# Side-chain swaps in a minibinder against a DUF4440 protein

The binder covered a surface of strands and neighbouring helices on a DUF4440 domain-containing protein from Chloroflexota, where aromatic and aliphatic side chains lie among polar ones. The 91-residue minibinder met it mainly through helices 3 and 4.

Target sequence: MNRRHSRQNATFWLARLNCDVAALVRLMADEAVQINSVGRVVSKAEVIASFDSSERHWDETHSNDFRVRVYDETTVVIGPWQARGVNTGQTFEYSARYLSVWIWRDGRWQMTVDQSTDIT

Starting binder: MSEEKLSELSAEEVAERLRESEDPLEFIEEYADDVVEHIENAEEFIDQFGKAFQLLSLLKKINYPEYDEVAEILEEHFSKKMAELAGMLSN

This is the structural model for those sequences.
């Protein structure tokens, strides 16, 4: 079974917090991108579509000890992310460190970039 | 401050309380604890997390002496709350 299907991890755990595509749409800037673990740039529309078609089920996710770096109207959040789950009937464990960039715009903080790097 | 919900303070009000407090780290612990206690879903988490960014931005602009300690306390409380919410939503 191919564990590479879990490469959108940082964005997925944020979205699982919401359980709602509408909340995800509000969270992400319109121009937002995710950079997955193999370097592919994924648009906001692609991220949202992946929720509807995902075969992954996350049993346990954690994001502990993240750090926040504020630069006026831009904020960088960096943290570890760990997950266990089932993908197409196979259990997996996954560990990564994510980096997300947020901007203050239109009266709210919007995530504009999200990237995750695997921890092996 | 009797009956006051600390989670309803604006970022500016929290910053002012920190500047006036004799024990600012105790105050920010109480603030963060009240904030995460009243977060019940991801939407509320996002709103409060954004307010924390505003607070840290204000503190950085004034070179608040205990900025790093305040940031660490906020980071810890929000990290625990995010893990709690994520665990509640996992399949």
């Amino acid at each position: 079974m191919n564990r590479r299907h879990s490469r959108q991890n940082a964005t997925f755990w944020l979205a699982r917090l919401n359980c709602d595509v509408a909340a995800l749409v509000r969270l992400m800037a319109d121009e937002a991108v995710q950079i997955n673990s193999v370097g592919r740039v994924v648009s906001k529309a692609e991220v949202i579509a992946s929720f509807d078609s995902s075969e992954r089920h996350w049993d346990e996710t954690h994001s502990n000890d993240f750090r926040v770096r504020v630069y006026d109207e831009t904020t960088v959040v960096i943290g570890p992310w760990q997950a266990r789950g089932v993908n197409t009937g196979q259990t997996f464990e996954y560990s990564a460190r994510y980096l997300s960039v947020w901007i203050w715009r239109d009266g709210r903080w919007q995530m504009t970039v999200d990237q995750s790097t695997d921890i092996t | 401050m009797s009956e006051e919900k600390l989670s309803e303070l604006s970022a500016e009000e929290v910053a002012e309380r920190l500047r006036e407090s004799e024990d600012p780290l105790e105050f920010i612990e109480e603030y963060a604890d009240d904030v995460v206690e009243h977060i019940e879903n991801a939407e509320e988490f996002i709103d409060q997390f954004g307010k924390a960014f505003q607070l840290l931005s204000l503190l950085k602009k004034i070179n608040y002496p205990e900025y790093d300690e305040v940031a660490e306390i906020l980071e810890e409380h929000f990290s625990k709350k995010m893990a709690e919410l994520a665990g509640m939503l996992s399949n």

All structures and outcomes were computed predictions; none was measured in a laboratory. Each mutant was made from and compared with the parent, the best design at that point.

## E75L, F78Y and S90W

On binder helix 4, Glu75 formed a salt bridge with target Arg67 and a hydrogen bond to the Val68 backbone, and Phe78 touched target Phe66. Loop residue Ser90 met target Asp59. The predicted effect was to reduce binding greatly. No reliable pose emerged, though losing Glu75's polar bonds may have contributed.

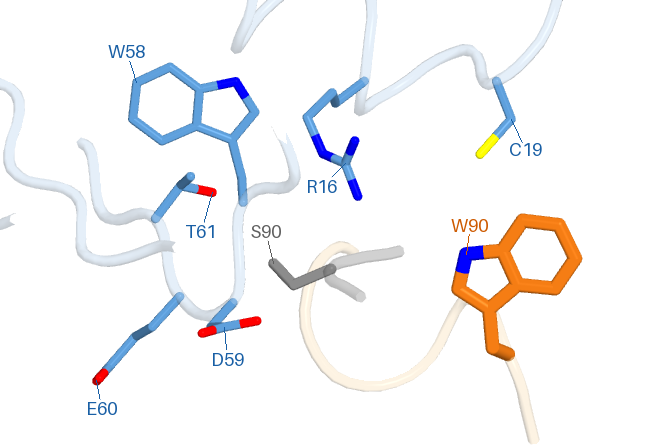
S90W overlaid on the parent's pose near target Arg16, Trp58 and Asp59, with the old side chain gray, the new orange and target residues blue. Each close-up shows one of several predicted models, with close polar atoms joined by dashes; some don't hold up in repeat predictions, and the text doesn't count them.

## F49D and S79P

Phe49 on helix 3 rested against target Phe66, Val68 and Val77, while Ser79 on helix 4 hydrogen-bonded to the target backbone at Asp65 and Phe66. These swaps strongly disfavored predicted binding. The binder could not be placed confidently; a buried charge and a helix-breaking proline were both plausible causes.

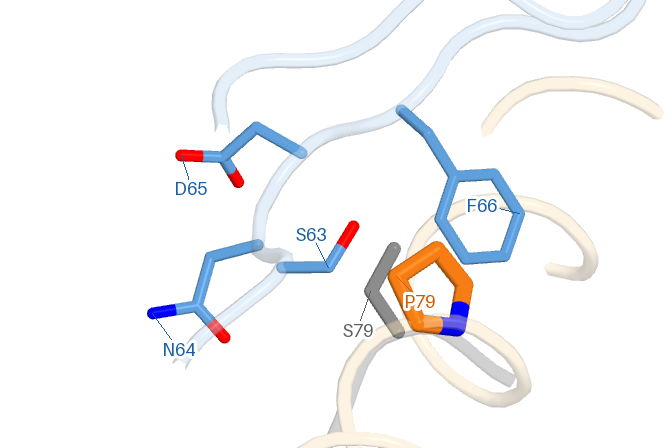
S79P overlaid on the parent's pose beside target Asn64, Asp65 and Phe66.

## I46K, E75N and S90M

Ile46 on helix 3 touched target Leu27, Glu75 paired with target Arg67, and Ser90 met target Asp59. Bearing these swaps, the binder was predicted to bind far less strongly. Its pose was uncertain, but lysine would suit a nonpolar neighbour poorly, and asparagine cannot form a salt bridge.

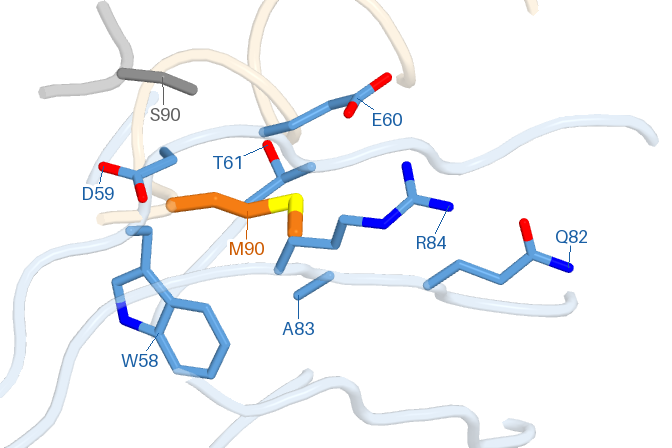
S90M overlaid on the parent's pose near target Trp58, Asp59 and Thr61.

## A42E, F53L and S90I

On helix 3, Ala42 touched target Leu17, and Phe53 filled a pocket of target Val68, Thr75, Val77, Trp102 and Trp109. Ser90 bordered target Asp59. This mutant was predicted to bind worse. No dependable pose resulted, although leucine may have underfilled the pocket.

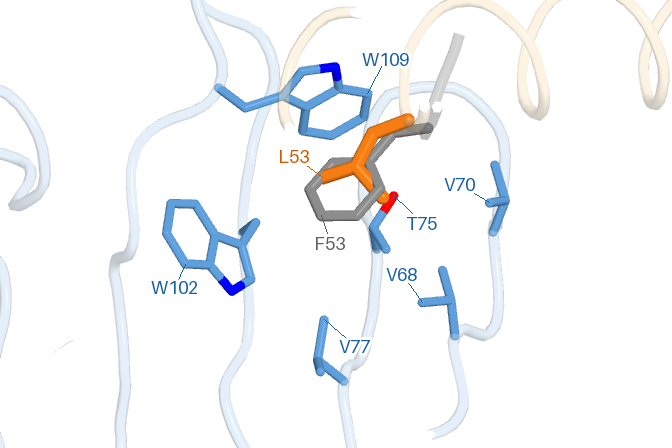
F53L among target Val68, Val77, Trp102 and Trp109.

## F53S, F78L and N91S

Phe53 occupied that pocket, Phe78 leaned on target Phe66, and terminal Asn91 grazed target Asp59. When evaluated, the swaps hurt predicted binding. The contacts were unresolved, but removing both rings probably cost nonpolar packing.

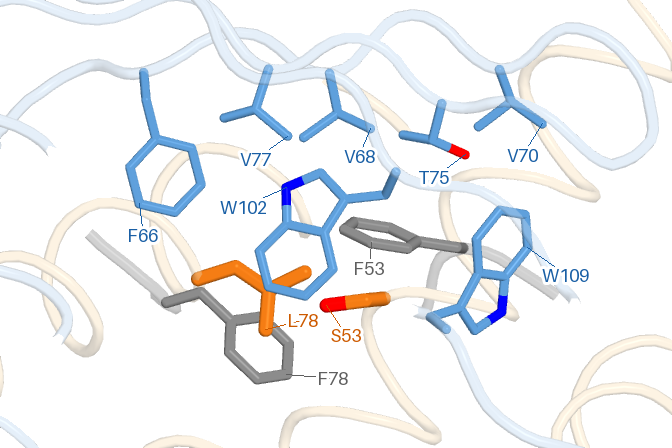
F53S and F78L overlaid on the parent's pose near target Phe66, Val68 and Trp109.

## F53A and K60Q

Further along helix 3 from the pocket-filling Phe53, Lys60 hydrogen-bonded to the backbone of target Val70. With these swaps, the target was expected to find the binder a much looser partner. The pose was unreliable; alanine presumably left the pocket empty, though its effect was not isolated.

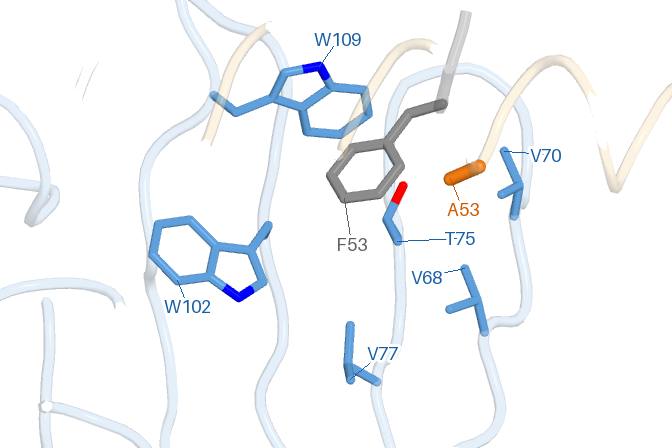
F53A facing target Val68, Val70, Trp102 and Trp109.

## F53Q, A86V and L89I

Phe53 sat in its pocket, while on helix 4 Ala86 touched target Thr61 and Leu89 touched target Leu17. The combined effect was to reduce modelled binding. No trustworthy placement emerged, and a polar amide seemed a poor substitute for the buried ring.

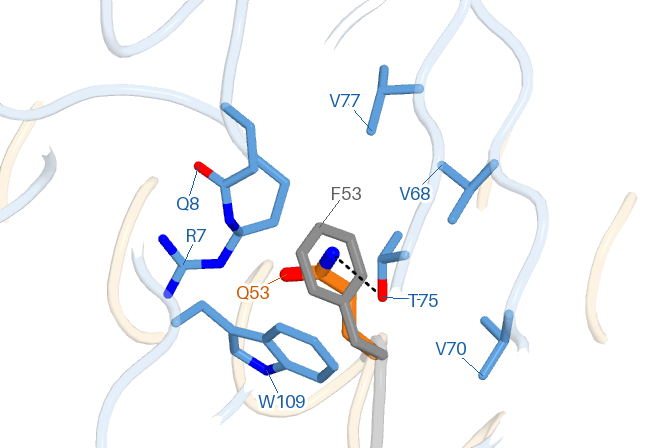
F53Q near target Val68, Thr75, Val77 and Trp109.

## E75R and L85Q

On helix 4, Glu75 paired with target Arg67 and Leu85 lay against target Leu17. These swaps disfavored predicted binding. The geometry remained uncertain, but repulsion between the arginines and a lost nonpolar contact were possible reasons.

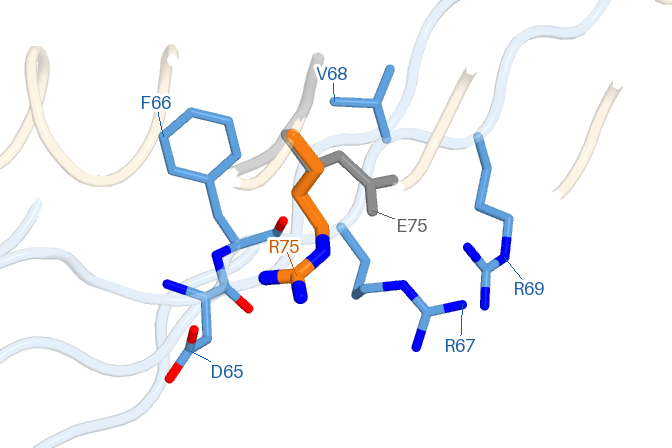
E75R overlaid on the parent's pose beside target Arg67, Val68 and Arg69.

## G50L and S57R

On helix 3, the Gly50 backbone hydrogen-bonded to target Trp109, and Ser57 bonded to the backbone of target Asp72. Carrying both swaps, the binder was predicted to bind more strongly and became the parent.

In a shifted pose, Leu50 nestled against target Trp102 and Trp109. Arg57 kept the backbone bond, reached target Val70 and Trp109, and formed a salt bridge with target Glu73. Covering the tryptophans and pairing charges probably outweighed packing lost by binder Glu75 and Leu85.

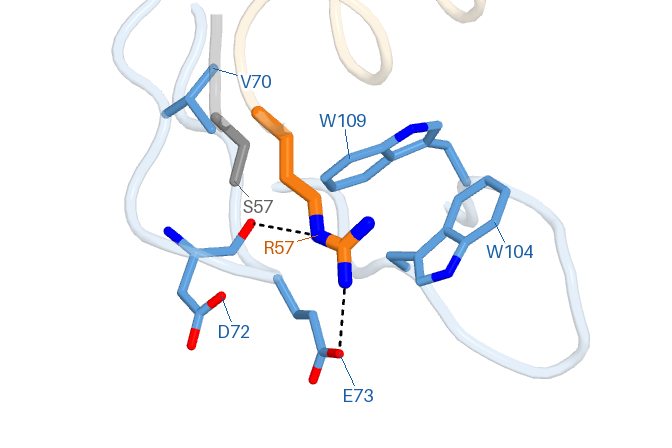
S57R beside target Val70, Asp72, Glu73 and Trp109.

## F45T and I46L

On helix 3, Phe45 had no steady target contact, while Ile46 now touched target Trp13, Leu17 and Leu27. This mutant was predicted to bind far worse. No reliable pose was available to explain so large a loss, though Phe45 may have supported the binder's own fold.

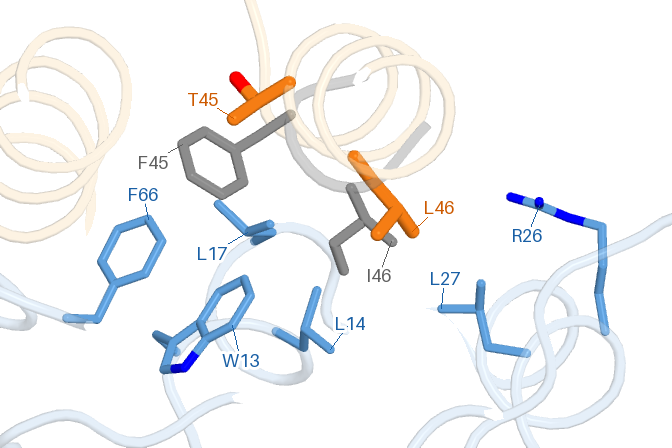
I46L and F45T near target Trp13, Leu17 and Leu27.

## E43D and Q54L

On helix 3, Glu43 formed a salt bridge with target Arg26 near the like-charged Asp20, and Gln54 touched target Trp104. The swaps badly hurt computed binding. The pose was unresolved; the shorter aspartate may have paired less well, or leucine may have displaced a useful polar group.

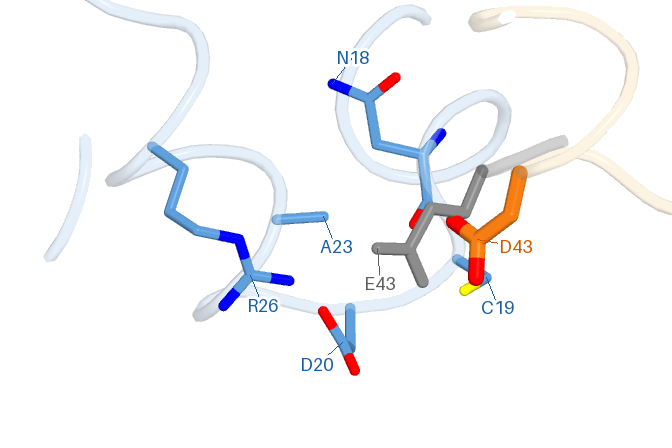
E43D near target Asp20 and Arg26.

## F49Y and E75F

Phe49 touched target Trp13, Phe66 and Val68, while Glu75 held target Arg67 and the Val68 backbone. Together the swaps made the binder a looser predicted partner. Tyr49 kept only Trp13, and Phe75 traded polar bonds for packing against target Phe66 and Val68. Binder Lys60 also lost its backbone bond, and new packing elsewhere apparently did not compensate.

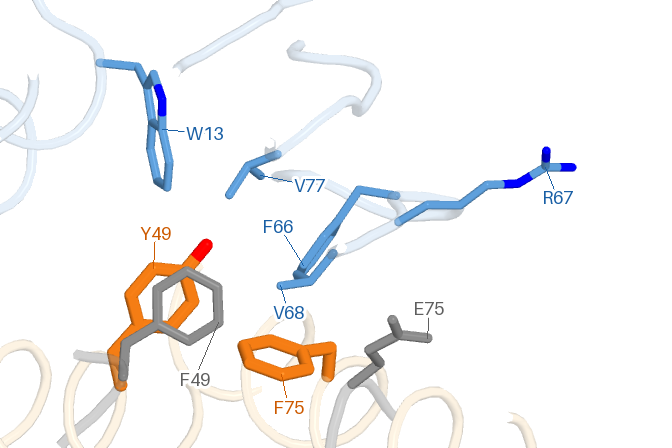
F49Y and E75F near target Trp13, Phe66, Arg67 and Val68.

## F49Y and L89V

Phe49 lay in the same cluster, and Leu89 only brushed target Arg16. The predicted effect was to reduce binding. Val89 reached target Asn18, but Tyr49 again lost target Phe66 and Val68, and binder Gln54 and Lys60 lost contacts. The repetition suggested that a hydroxyl fitted this nonpolar site poorly.

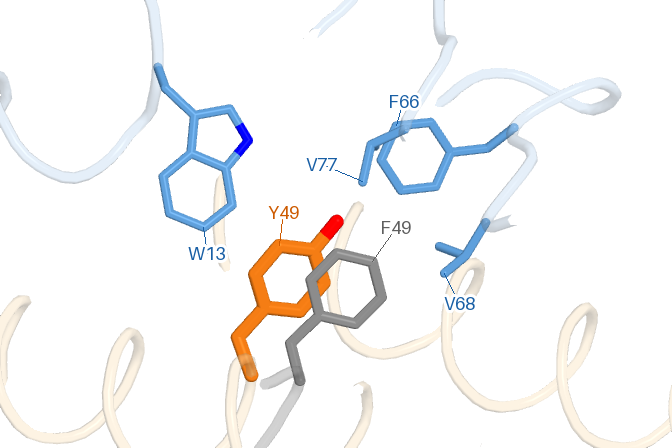
F49Y among target Trp13, Phe66, Val68 and Val77.

## F49V, L50F and K60L

Phe49 spanned target Trp13, Phe66 and Val68, Leu50 covered target Trp102 and Trp109, and Lys60 bonded to target Val70. The swaps strongly disfavored modelled binding. Val49 retained only Trp13, Phe50 added target Leu27, and Leu60 touched Val70 without a hydrogen bond. Binder Glu43 and Arg57 also lost polar bonds, suggesting that the redistributed bulk unsettled helix 3.

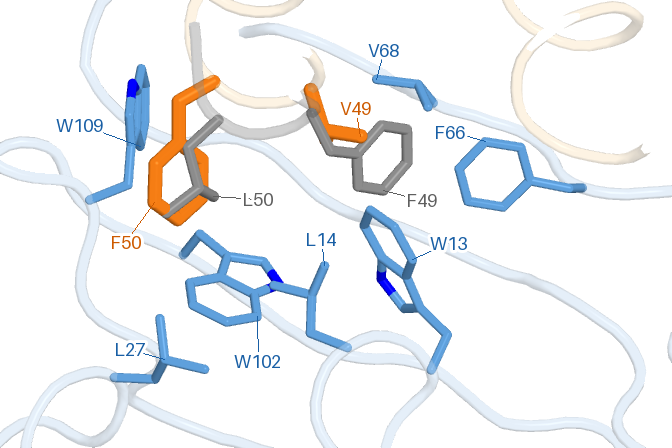
L50F and F49V near target Trp13, Leu27, Phe66 and Trp102.

## I46M and A86E

Ile46 touched target Trp13, Leu17 and Leu27, and Ala86 met target Thr61. With these swaps, the binder was predicted to bind more strongly and became the parent.

Met46 left Trp13 but added target Leu14 and Trp102, while Glu86 hydrogen-bonded to target Thr61 and Ser63. Methionine's flexible reach, the carboxylate's fit to hydroxyl groups, or both may have offset binder Glu43's lost salt bridge.

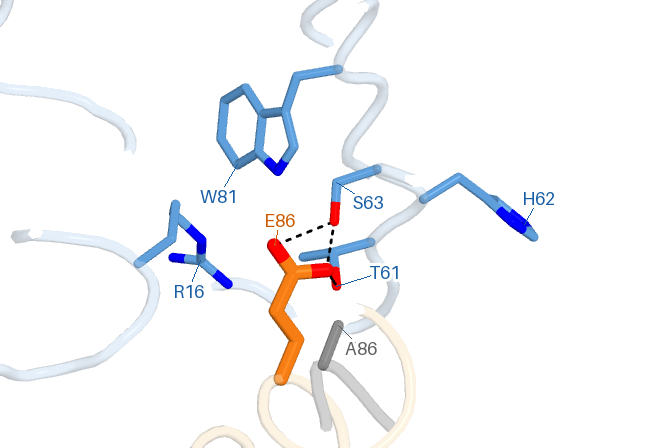
A86E beside target Thr61, His62 and Ser63.

## A42G, Q54N and M82L

Ala42 touched target Leu17, Gln54 touched target Trp104, and Met82 on helix 4 lay among target Trp13, Leu17, Ser63 and Phe66. This mutant was predicted to bind better and was carried forward.

Asn54 added a hydrogen bond to target Trp109, and Leu82 kept methionine's partners. Gly42 made little contact, perhaps leaving room for binder Glu43's new backbone bond to target Asn18. These bonds may have outweighed contacts lost by binder Glu75 and Ser79, but no swap was tested alone.

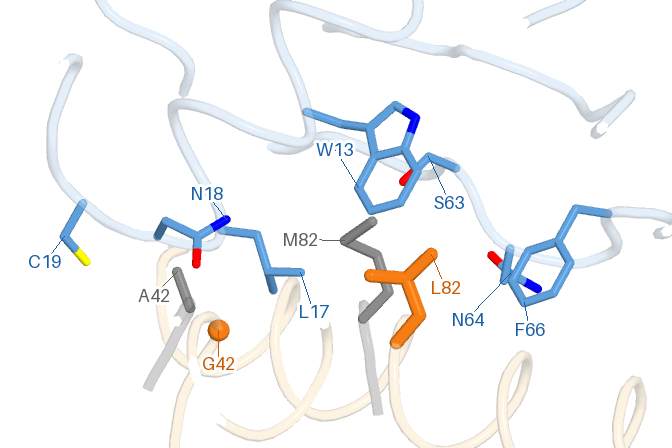
M82L and A42G near target Trp13, Leu17, Asn18 and Phe66.

## E4K and E76K

Neither Glu4, in a loop, nor Glu76, on helix 4, steadily touched the target. The swaps neither helped nor hurt predicted binding appreciably, and the parent was retained. The lysines also lacked steady contacts, which probably explained the tolerance for charge reversal.

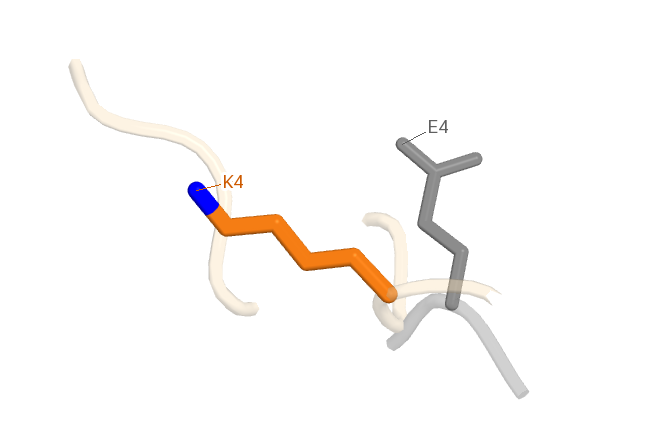
E4K, with no target residue close enough to draw.

## M46K and F49M

Met46 touched target Leu14, Leu27 and Trp102, and Phe49 rested on target Phe66 and Val68. With these swaps, the target was expected to find the binder a far looser partner. Lys46 kept only Leu27, and Met49 exchanged Val68 for target Trp13. Charge in a nonpolar patch and the missing ring were both likely costs.

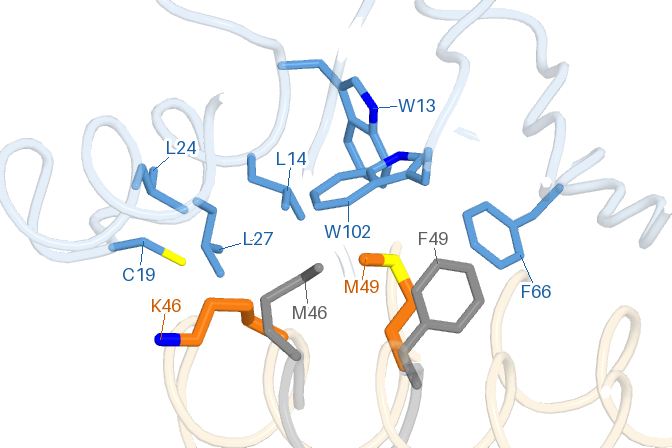
M46K and F49M near target Trp13, Leu14, Leu27 and Phe66.

## The best design and what the target favored

The best design combined A42G, I46M, G50L, Q54N, S57R, M82L and A86E, and was predicted to bind far better than the start.

Final binder: MSEEKLSELSAEEVAERLRESEDPLEFIEEYADDVVEHIENGEEFMDQFLKAFNLLRLLKKINYPEYDEVAEILEEHFSKKLAELEGMLSN

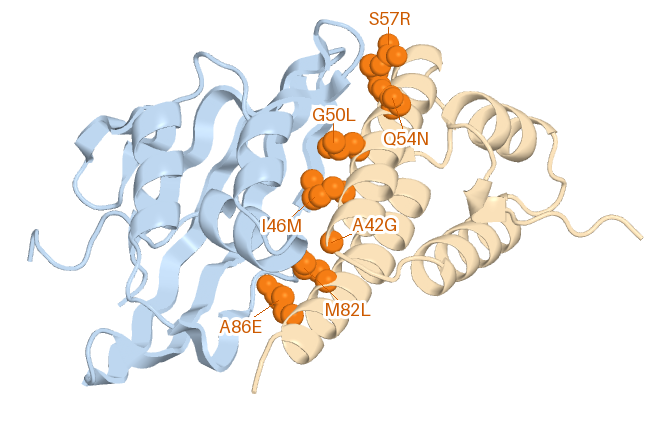
The final complex, with the target pale blue, the binder pale orange and side chains that differ from the start as orange spheres.

Because swaps came in groups, preferences at single positions remained inferences. The predictions favored a nonpolar core on the binder: phenylalanines at 49 and 53 against the target's strands, methionine at 46 and leucine at 50 toward target Trp102, and Phe78 and Leu82 around target Phe66.

Around that core, they favored polar side chains with specific target partners: Glu43 with Arg26, Asn54 with Trp109, Arg57 beside Asp72 and Glu73, Lys60 with the Val70 backbone, Ser79 with the Asp65 backbone, Glu75 with Arg67, and Glu86 with Ser63. They disfavored designs that shrank Phe53, replaced Phe49 even with tyrosine, put charge at 46 or 49, removed Glu75, or placed proline at 79.